Side-chain edits in a minibinder against an ImmA/IrrE family metallo-endopeptidase

The target was a bacterial metallo-endopeptidase of the ImmA/IrrE family.

Target sequence: MGDTAPVDTRKALQQLGVLCVFMPMQETFSGMCLKHKEKRFMLVNSKVALGRQHFTIAHELYHLFIQEEFSSQICPQSSSDPVEKQADCFATFFLMPRNGVIEEFKKLGMKYTADVNIAHVLYLQQYFGVSFQSMIYRLNNLTLISDKQKETFLLYHPT

Starting binder: MRRYRVDHDESTSEELYELFSEYIELLKDYYDEHREQLSEEEKFIIREVIEVLRIARDRVARQ

In silico complex, binder last:
């Protein structure tokens, strides 16, 4: 995978030897993964937006390859479990690599945090294939937008 | 009608048939080994996935 290009989650699944099934489920169901006898399986809810599907894939890859002593789990949409927070953190870095975000930030001509507007965020979220909220949190984490900008952008609800 | 997609590489029909067969058996083995620990929701989902894989395997067999 390139350090600056968006991650191709389908190609990543194939290269890592993970069989992935996509099917519609209730919107509160994000996905499921299973590791059994050295083989890895993933189920992703196809009813939700592609950005959420990509995040679920990255989240489940953490469980399948990085978390120790894992066998299976149906993952809720959110959880306070520290392992789930680690999986969310991994998914964020996996889908929105630091160098890739900084490079696109520079290509958009932004010099200062104050230059960032909603249109920039919408472009970046589409470029990386993530939700609007995920992109905002990542930009703030990278100090490319301020805490005040983050709060302001999170009030925006694109239709 | 249930809609689904199974991600796989560009393997031959014979390779895909064997791949799907392996995962069908893997899920059955997992189900049997963890029957007492699996929730009813987990059991339902695993059975649904096995069925999806069987349909995908049958489609490959006809190619």
């Amino acid at each position: 995978m390139g350090d600056t290009a968006p991650v191709d989650t389908r190609k990543a699944l194939q290269q890592l030897g993970v069989l992935c099934v996509f099917m519609p489920m209730q919107e509160t169901f994000s996905g499921m993964c299973l590791k059994h006898k050295e083989k890895r399986f993933m189920l992703v809810n196809s009813k939700v937006a592609l950005g959420r599907q990509h995040f679920t894939i990255a989240h489940e890859l953490y469980h399948l390859f990085i978390q120790e002593e894992f066998s299976s789990q149906i993952c809720p949409q959110s959880s306070s479990d520290p392992v789930e927070k680690q999986a969310d953190c991994f998914a964020t870095f996996f889908l929105m690599p630091r160098n890739g975000v900084i490079e696109e930030f520079k290509k958009l001509g932004m010099k200062y945090t104050a230059d960032v507007n909603i249109a920039h965020v919408l472009y970046l979220q589409q470029y990386f294939g993530v939700s609007f909220q995920s992109m905002i949190y990542r930009l703030n984490n990278l100090t490319l937008i301020s805490d005040k900008q983050k709060e302001t952008f999170l009030l925006y609800h694109p239709t | 009608m249930r809609r689904y997609r199974v991600d796989h590489d560009e393997s031959t029909s014979e390779e895909l048939y064997e791949l799907f067969s392996e995962y069908i058996e893997l899920l059955k083995d997992y189900y049997d080994e963890h029957r007492e620990q699996l929730s009813e929701e987990e059991k339902f989902i695993i059975r649904e996935v096995i069925e999806v894989l069987r349909i995908a395997r049958d489609r490959v067999a006809r190619q």

None of these binders was made or assayed, so every structure and effect on binding is a computed prediction.

1. The edit E33Q, in the binder's first helix, was disfavored by the calculation. E33 had lain at the fringe of target H36 and K37, whereas Q33 grazed only H36. Removing a negative charge near the lysine may have cost some attraction. The starting design remained the reference.

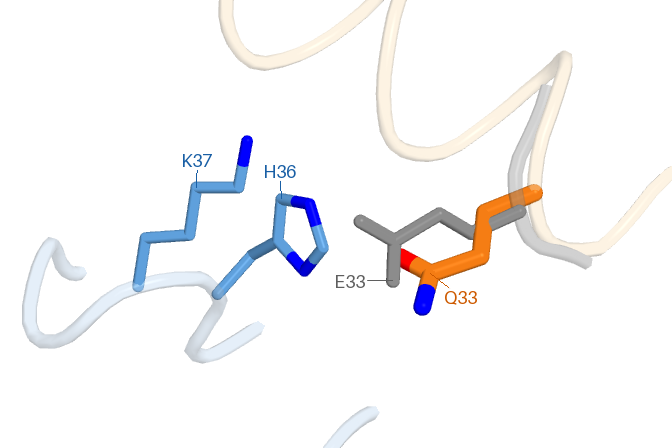
E33Q beside target H36 and K37, with the old side chain gray, the new one orange and target residues blue. The close-ups each come from a single predicted structure, whose polar contacts are dashed; the text counts only contacts that most of the models share.

2. With Y23E, also in the first helix, predicted affinity fell sharply. The tyrosine had rested against target L19, K39 and F41 and hydrogen-bonded to the backbone of R40. The variant could not be placed reliably, but a short, charged side chain was probably a poor substitute on this largely nonpolar patch.

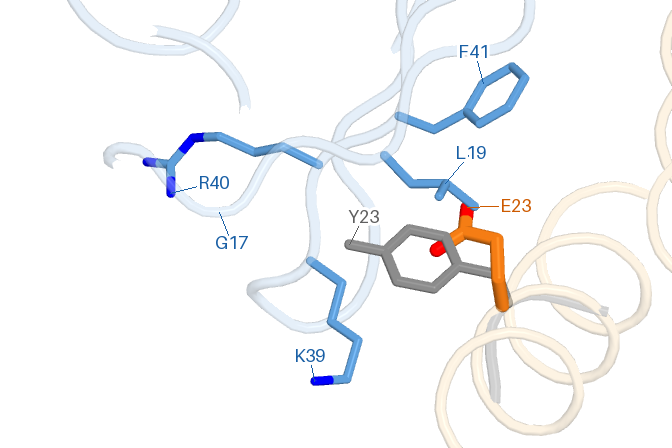
Y23E, laid onto the reference pose, near target L19, K39, R40 and F41.

3. Y30M underperformed badly in silico. Further along the same helix, Y30 had lain against target L34, H36 and S72, with a hydrogen bond to S72. Methionine keeps hydrophobic character but lacks both ring and hydroxyl, and either loss might explain why no credible complex emerged.

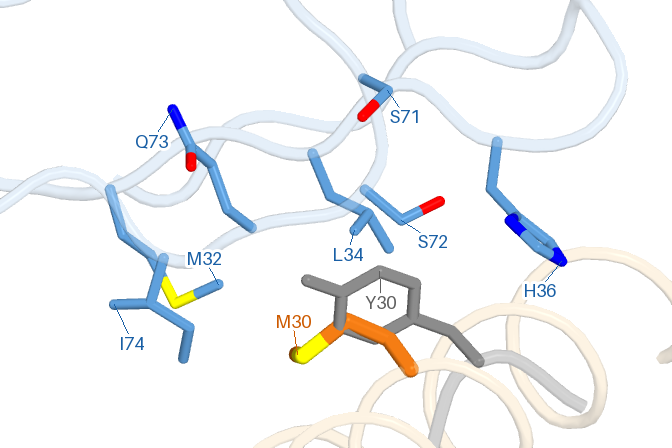
Y30M among target L34, H36, S71 and S72.

4. Together, R5Y and L26H were strongly disfavored by the calculation. In the binder's strand, R5 had contacted target F22 and paired with its backbone, while helical L26 had leaned on target H36 and K39. The variant's binding mode was uncertain, and neither edit could be blamed individually.

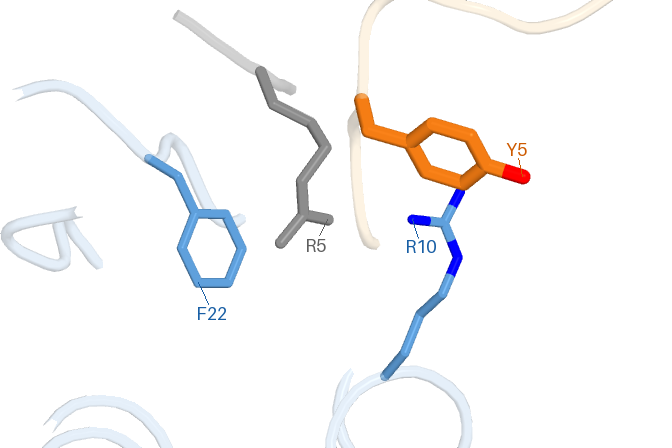
R5Y, laid onto the reference pose, near target R10 and F22.

5. E42D, in the second helix, was expected to reduce affinity greatly. E42 had rested on target I74, and the variant had no dependable pose. Since aspartate keeps the charge but is one methylene shorter, reach and nonpolar surface may have mattered here.

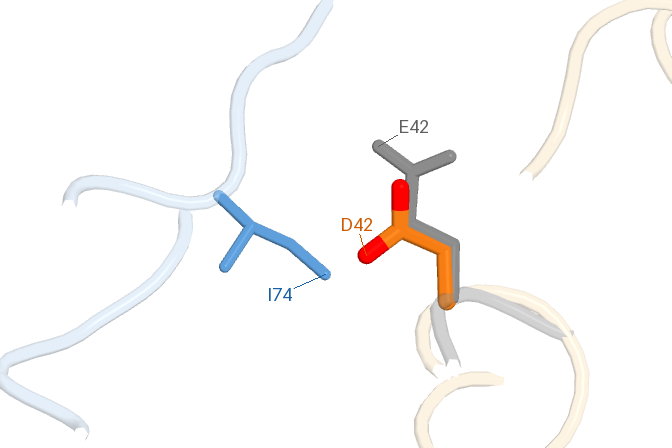
E42D, laid onto the reference pose, near target I74.

6. Predicted affinity dropped steeply with Y30N, which also left the binder's placement unresolved. Asparagine can form hydrogen bonds, but it was presumably too small to cover target L34 and H36 while reaching S72, as tyrosine had.

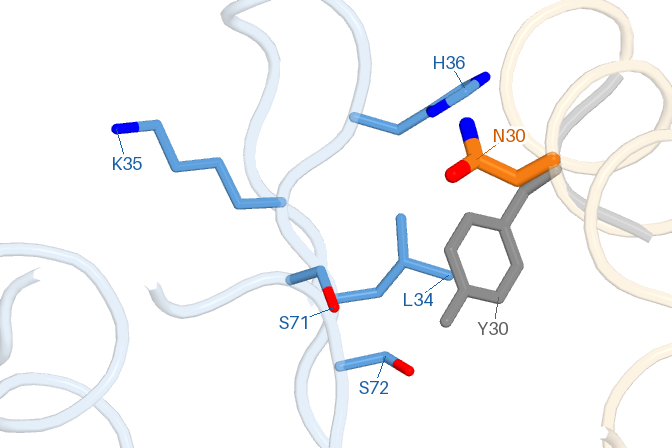
Y30N, laid onto the reference pose, near target L34, H36 and S72.

7. I45A outperformed the reference by a wide margin in silico. From the second helix, I45 had contacted target M25, F29 and M32. Alanine retained only F29, which binder E41 now also reached. The isoleucine may have been too bulky for the helix to settle against this surface. This variant became the reference.

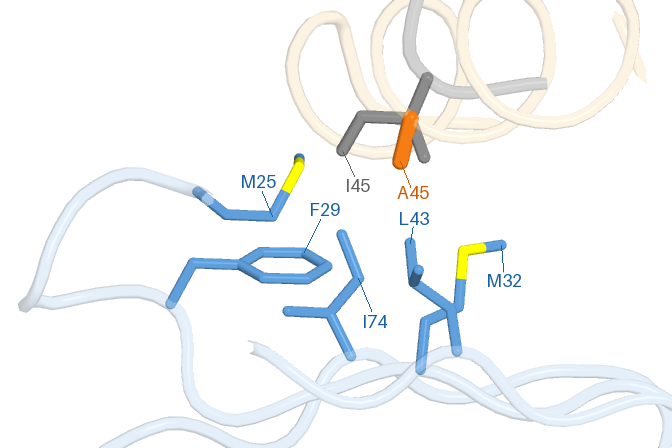
I45A among target M25, F29 and M32.

8. The strand edits R5M and D7F jointly lowered predicted affinity. R5 and D7 had paired with the backbone of target F22 and C20, respectively, and D7 had formed a salt bridge with R10. Those bonds disappeared as M5 moved against target V21 and F7 against L19, both of which binder V6 no longer touched. The strand appeared to have shifted, and new contacts from binder M1 and R3 evidently did not compensate.

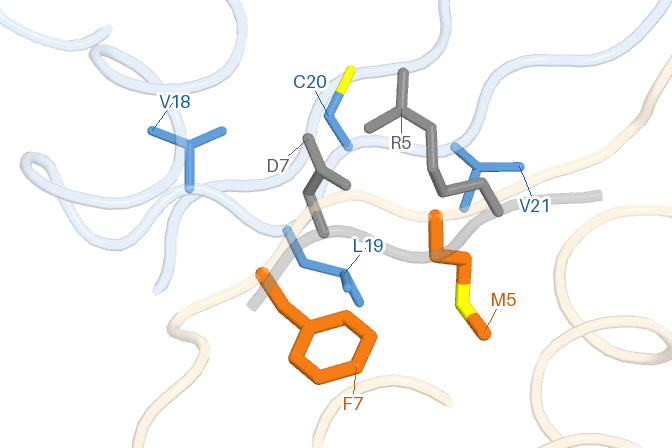
R5M and D7F near target V18, L19, C20 and V21, with the old binder laid onto the new pose.

9. R5D was heavily disfavored by the calculation. It replaced a like-charge approach to target R10 with a salt bridge and preserved the backbone bond to F22. However, side-chain contact with F22 vanished, and binder V6, L27 and A45 lost touch with target L19, L34 and F29, respectively. In this background, the lost packing may have outweighed the better charge pairing.

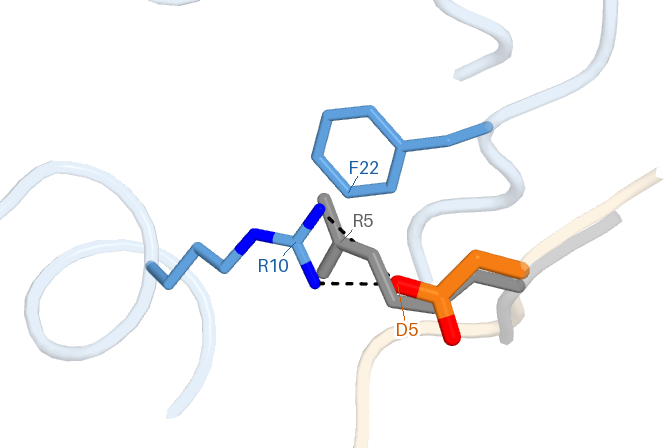
R5D beside target R10 and F22.

10. Y30T was expected to weaken binding severely, and it gave no trustworthy pose. In the current reference, Y30 lay against target L34 and H36 without the S72 hydrogen bond. This suggested that the ring itself was important, and that a hydroxyl on a short side chain could not replace it.

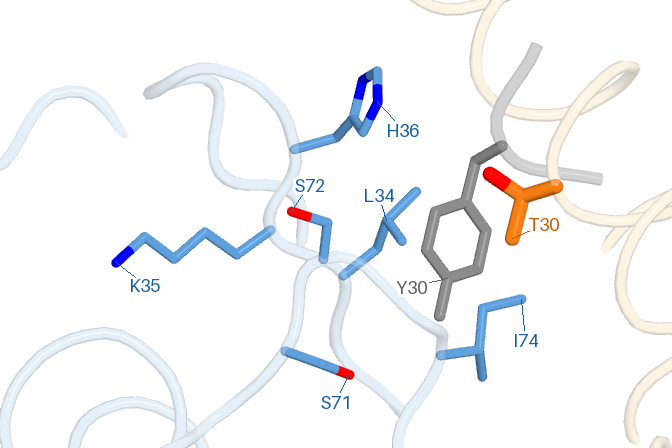
Y30T near target L34, H36 and S72.

11. The variant combining Y23F and E33R fell far short of the reference in silico. Phenylalanine lacked the hydroxyl available to bond with the backbone of target R40, while arginine reversed a charge at the edge of target H36, near K37. With no reliable complex to inspect, the two effects could not be separated.

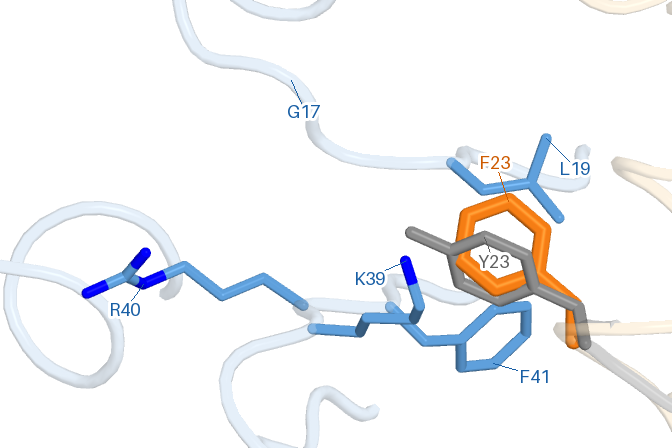
Y23F, laid onto the reference pose, near target L19, K39, R40 and F41.

12. E48A, in the second helix, reduced predicted affinity. Glutamate had lain against target M23, which alanine scarcely reached. The methylene groups of the longer side chain probably supplied useful packing, so the I45A design remained the reference.

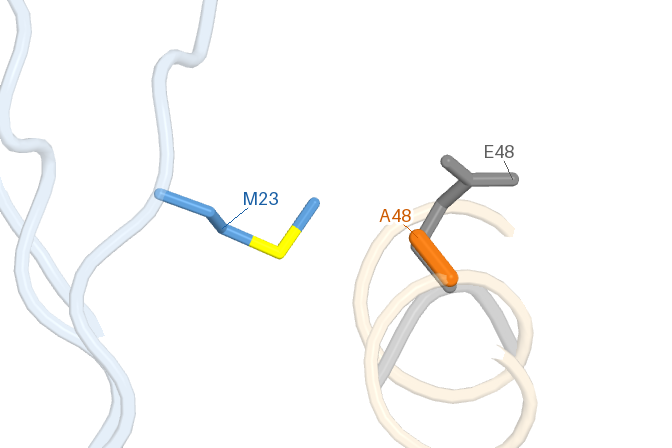
E48A beside target M23.

13. E41M was favored by the calculation. Methionine kept the glutamate's contact with target F29 and extended to Q26. A flexible, uncharged side chain plausibly suited the aromatic ring better than a carboxylate did. The edit joined I45A in the reference.

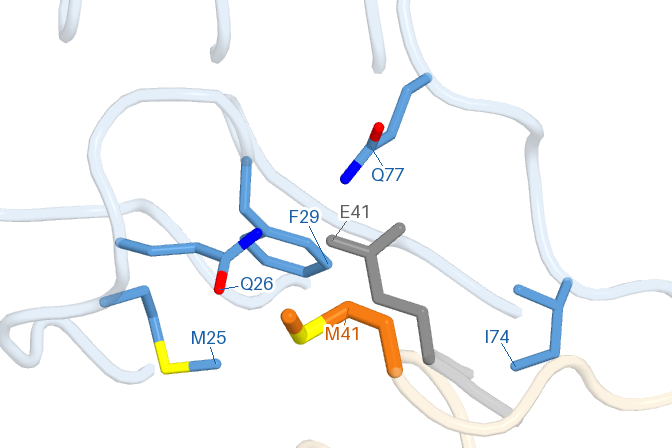
E41M near target M25, Q26, F29 and I74.

14. Predicted affinity rose when D7N and E42M were introduced together. N7 gave up the salt bridge to target R10 but hydrogen-bonded to that residue's backbone and kept the strand pairing with C20. Where E42 had contacted only target I74, M42 also reached M32, S72 and Q73, although binder I46 lost contact with M32. Either edit could have produced the gain, and both were carried forward.

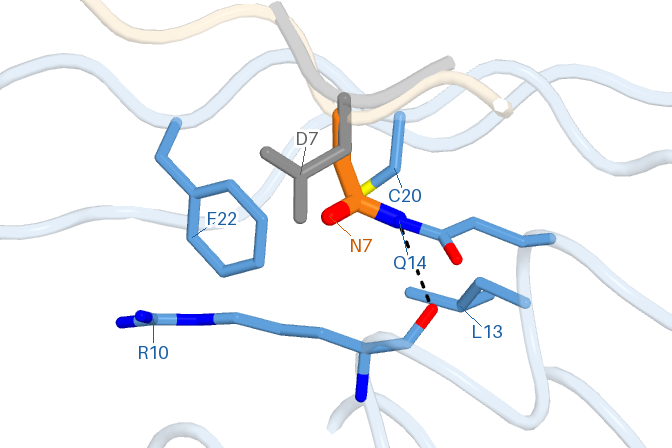
D7N near target R10, L13, Q14, C20 and F22.

15. R5L left predicted affinity essentially unchanged. Leucine preserved the backbone bond and side-chain contact with target F22 and removed the positive charge near R10. Binder N7 rearranged its hydrogen bonds, while V6 lost contact with target L19 and V21, so gains and losses may have canceled. The reference kept R5.

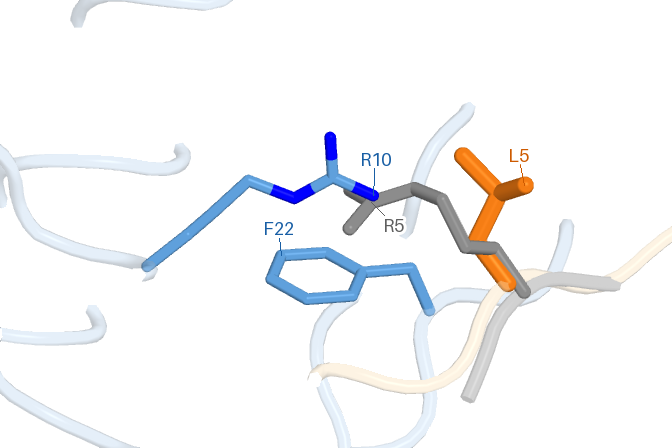
R5L beside target R10 and F22.

16. Y23R was expected to reduce affinity substantially, and no convincing complex was obtained. Arginine probably covered target L19 and F41 less well than an aromatic ring, and it would have brought positive charge toward K39 and R40. Neither charge had thus been tolerated at this position.

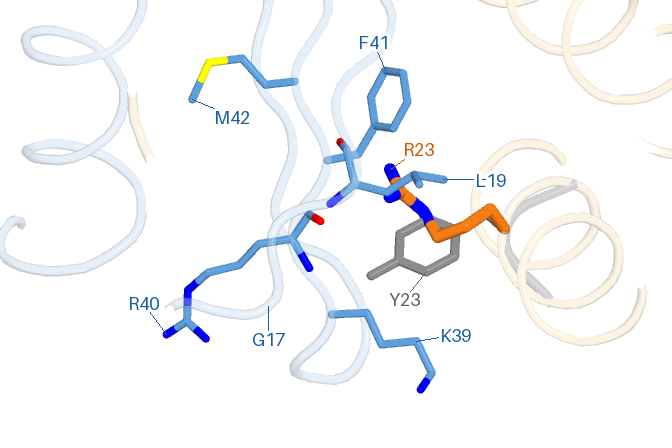
Y23R, laid onto the reference pose, near target L19, K39, R40 and F41.

17. Y4T with E22W underperformed markedly in silico. In the loop before the binder's strand, Y4 had only brushed target F22 and M23, whereas T4 sat against M23. In the first helix, W22 traded the glutamate's salt bridge with target K39 for nonpolar contact, and binder Y23 lost touch with that lysine. Disruption around K39 was a plausible cause, although neither edit was tried alone.

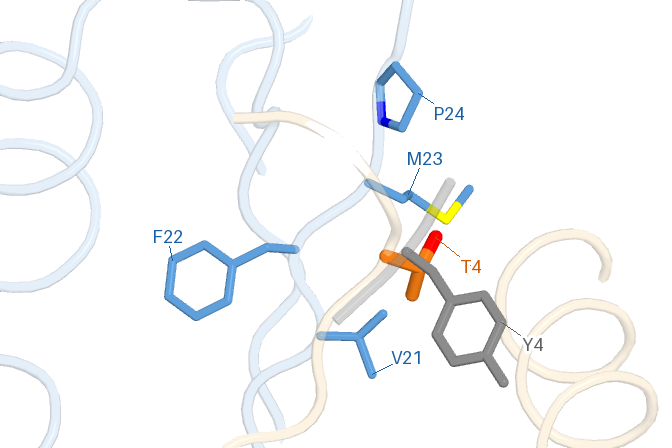
Y4T near target V21, F22, M23 and P24.

18. R5D combined with Y23W performed about as well as the reference in silico and was not adopted. D5 again formed a salt bridge with target R10 at the expense of side-chain contact with F22. W23 lost the hydrogen bond to target R40 but lay against L19, K39, R40 and F41, and binder L26 gained contact with K37. Tryptophan may have offset a penalty from R5D, but the reference had changed since variant 9, so this remained uncertain.

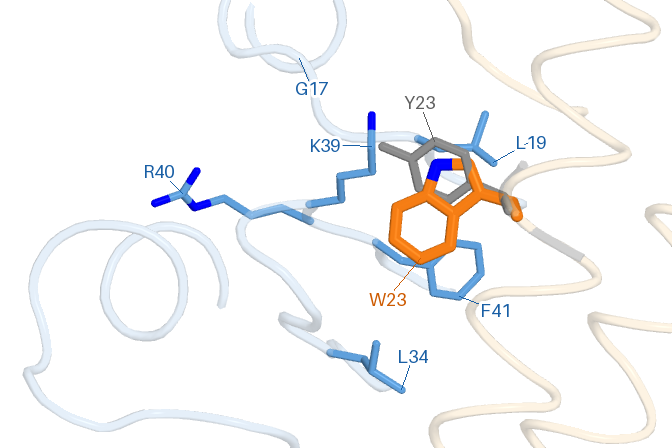
Y23W among target L19, K39, R40 and F41.

The best design was variant 14, carrying D7N, E41M, E42M and I45A. Its interface was modelled with confidence, and its predicted affinity was far above that of the starting binder.

Final binder: MRRYRVNHDESTSEELYELFSEYIELLKDYYDEHREQLSEMMKFAIREVIEVLRIARDRVARQ

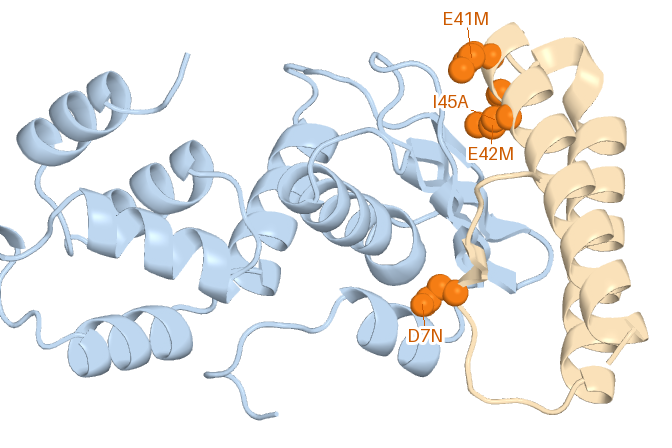
The final complex, with the target pale blue, the binder pale orange and side chains that differ from the start shown as orange spheres.

Against this target, the predictions favored large aromatic side chains on the binder's first helix. Position 23 covered target L19, K39 and F41, and position 30 covered L34 and H36. Tyrosine served at both, and tryptophan appeared tolerable at 23 in one combined variant. Charged residues at 23 and the smaller, nonaromatic replacements at 30 were strongly disfavored. Glutamate was best retained at 33 and probably at 22, near target K37 and K39, respectively.

On the second helix, the calculations preferred a small residue at 45 and methionine at 41, both against target F29. Positions 42 and 48 appeared to need enough length to reach target I74 and M23, respectively, and shortening either was disfavored. Methionine at 42 was favored together with asparagine at 7.

In the binder's strand, the favored designs kept the backbone pairing of positions 5 and 7 with target F22 and C20. Arginine or leucine served at 5, whereas aspartate there brought no predicted gain despite its salt bridge with target R10. The paired hydrophobic edits that broke this backbone pairing were disfavored.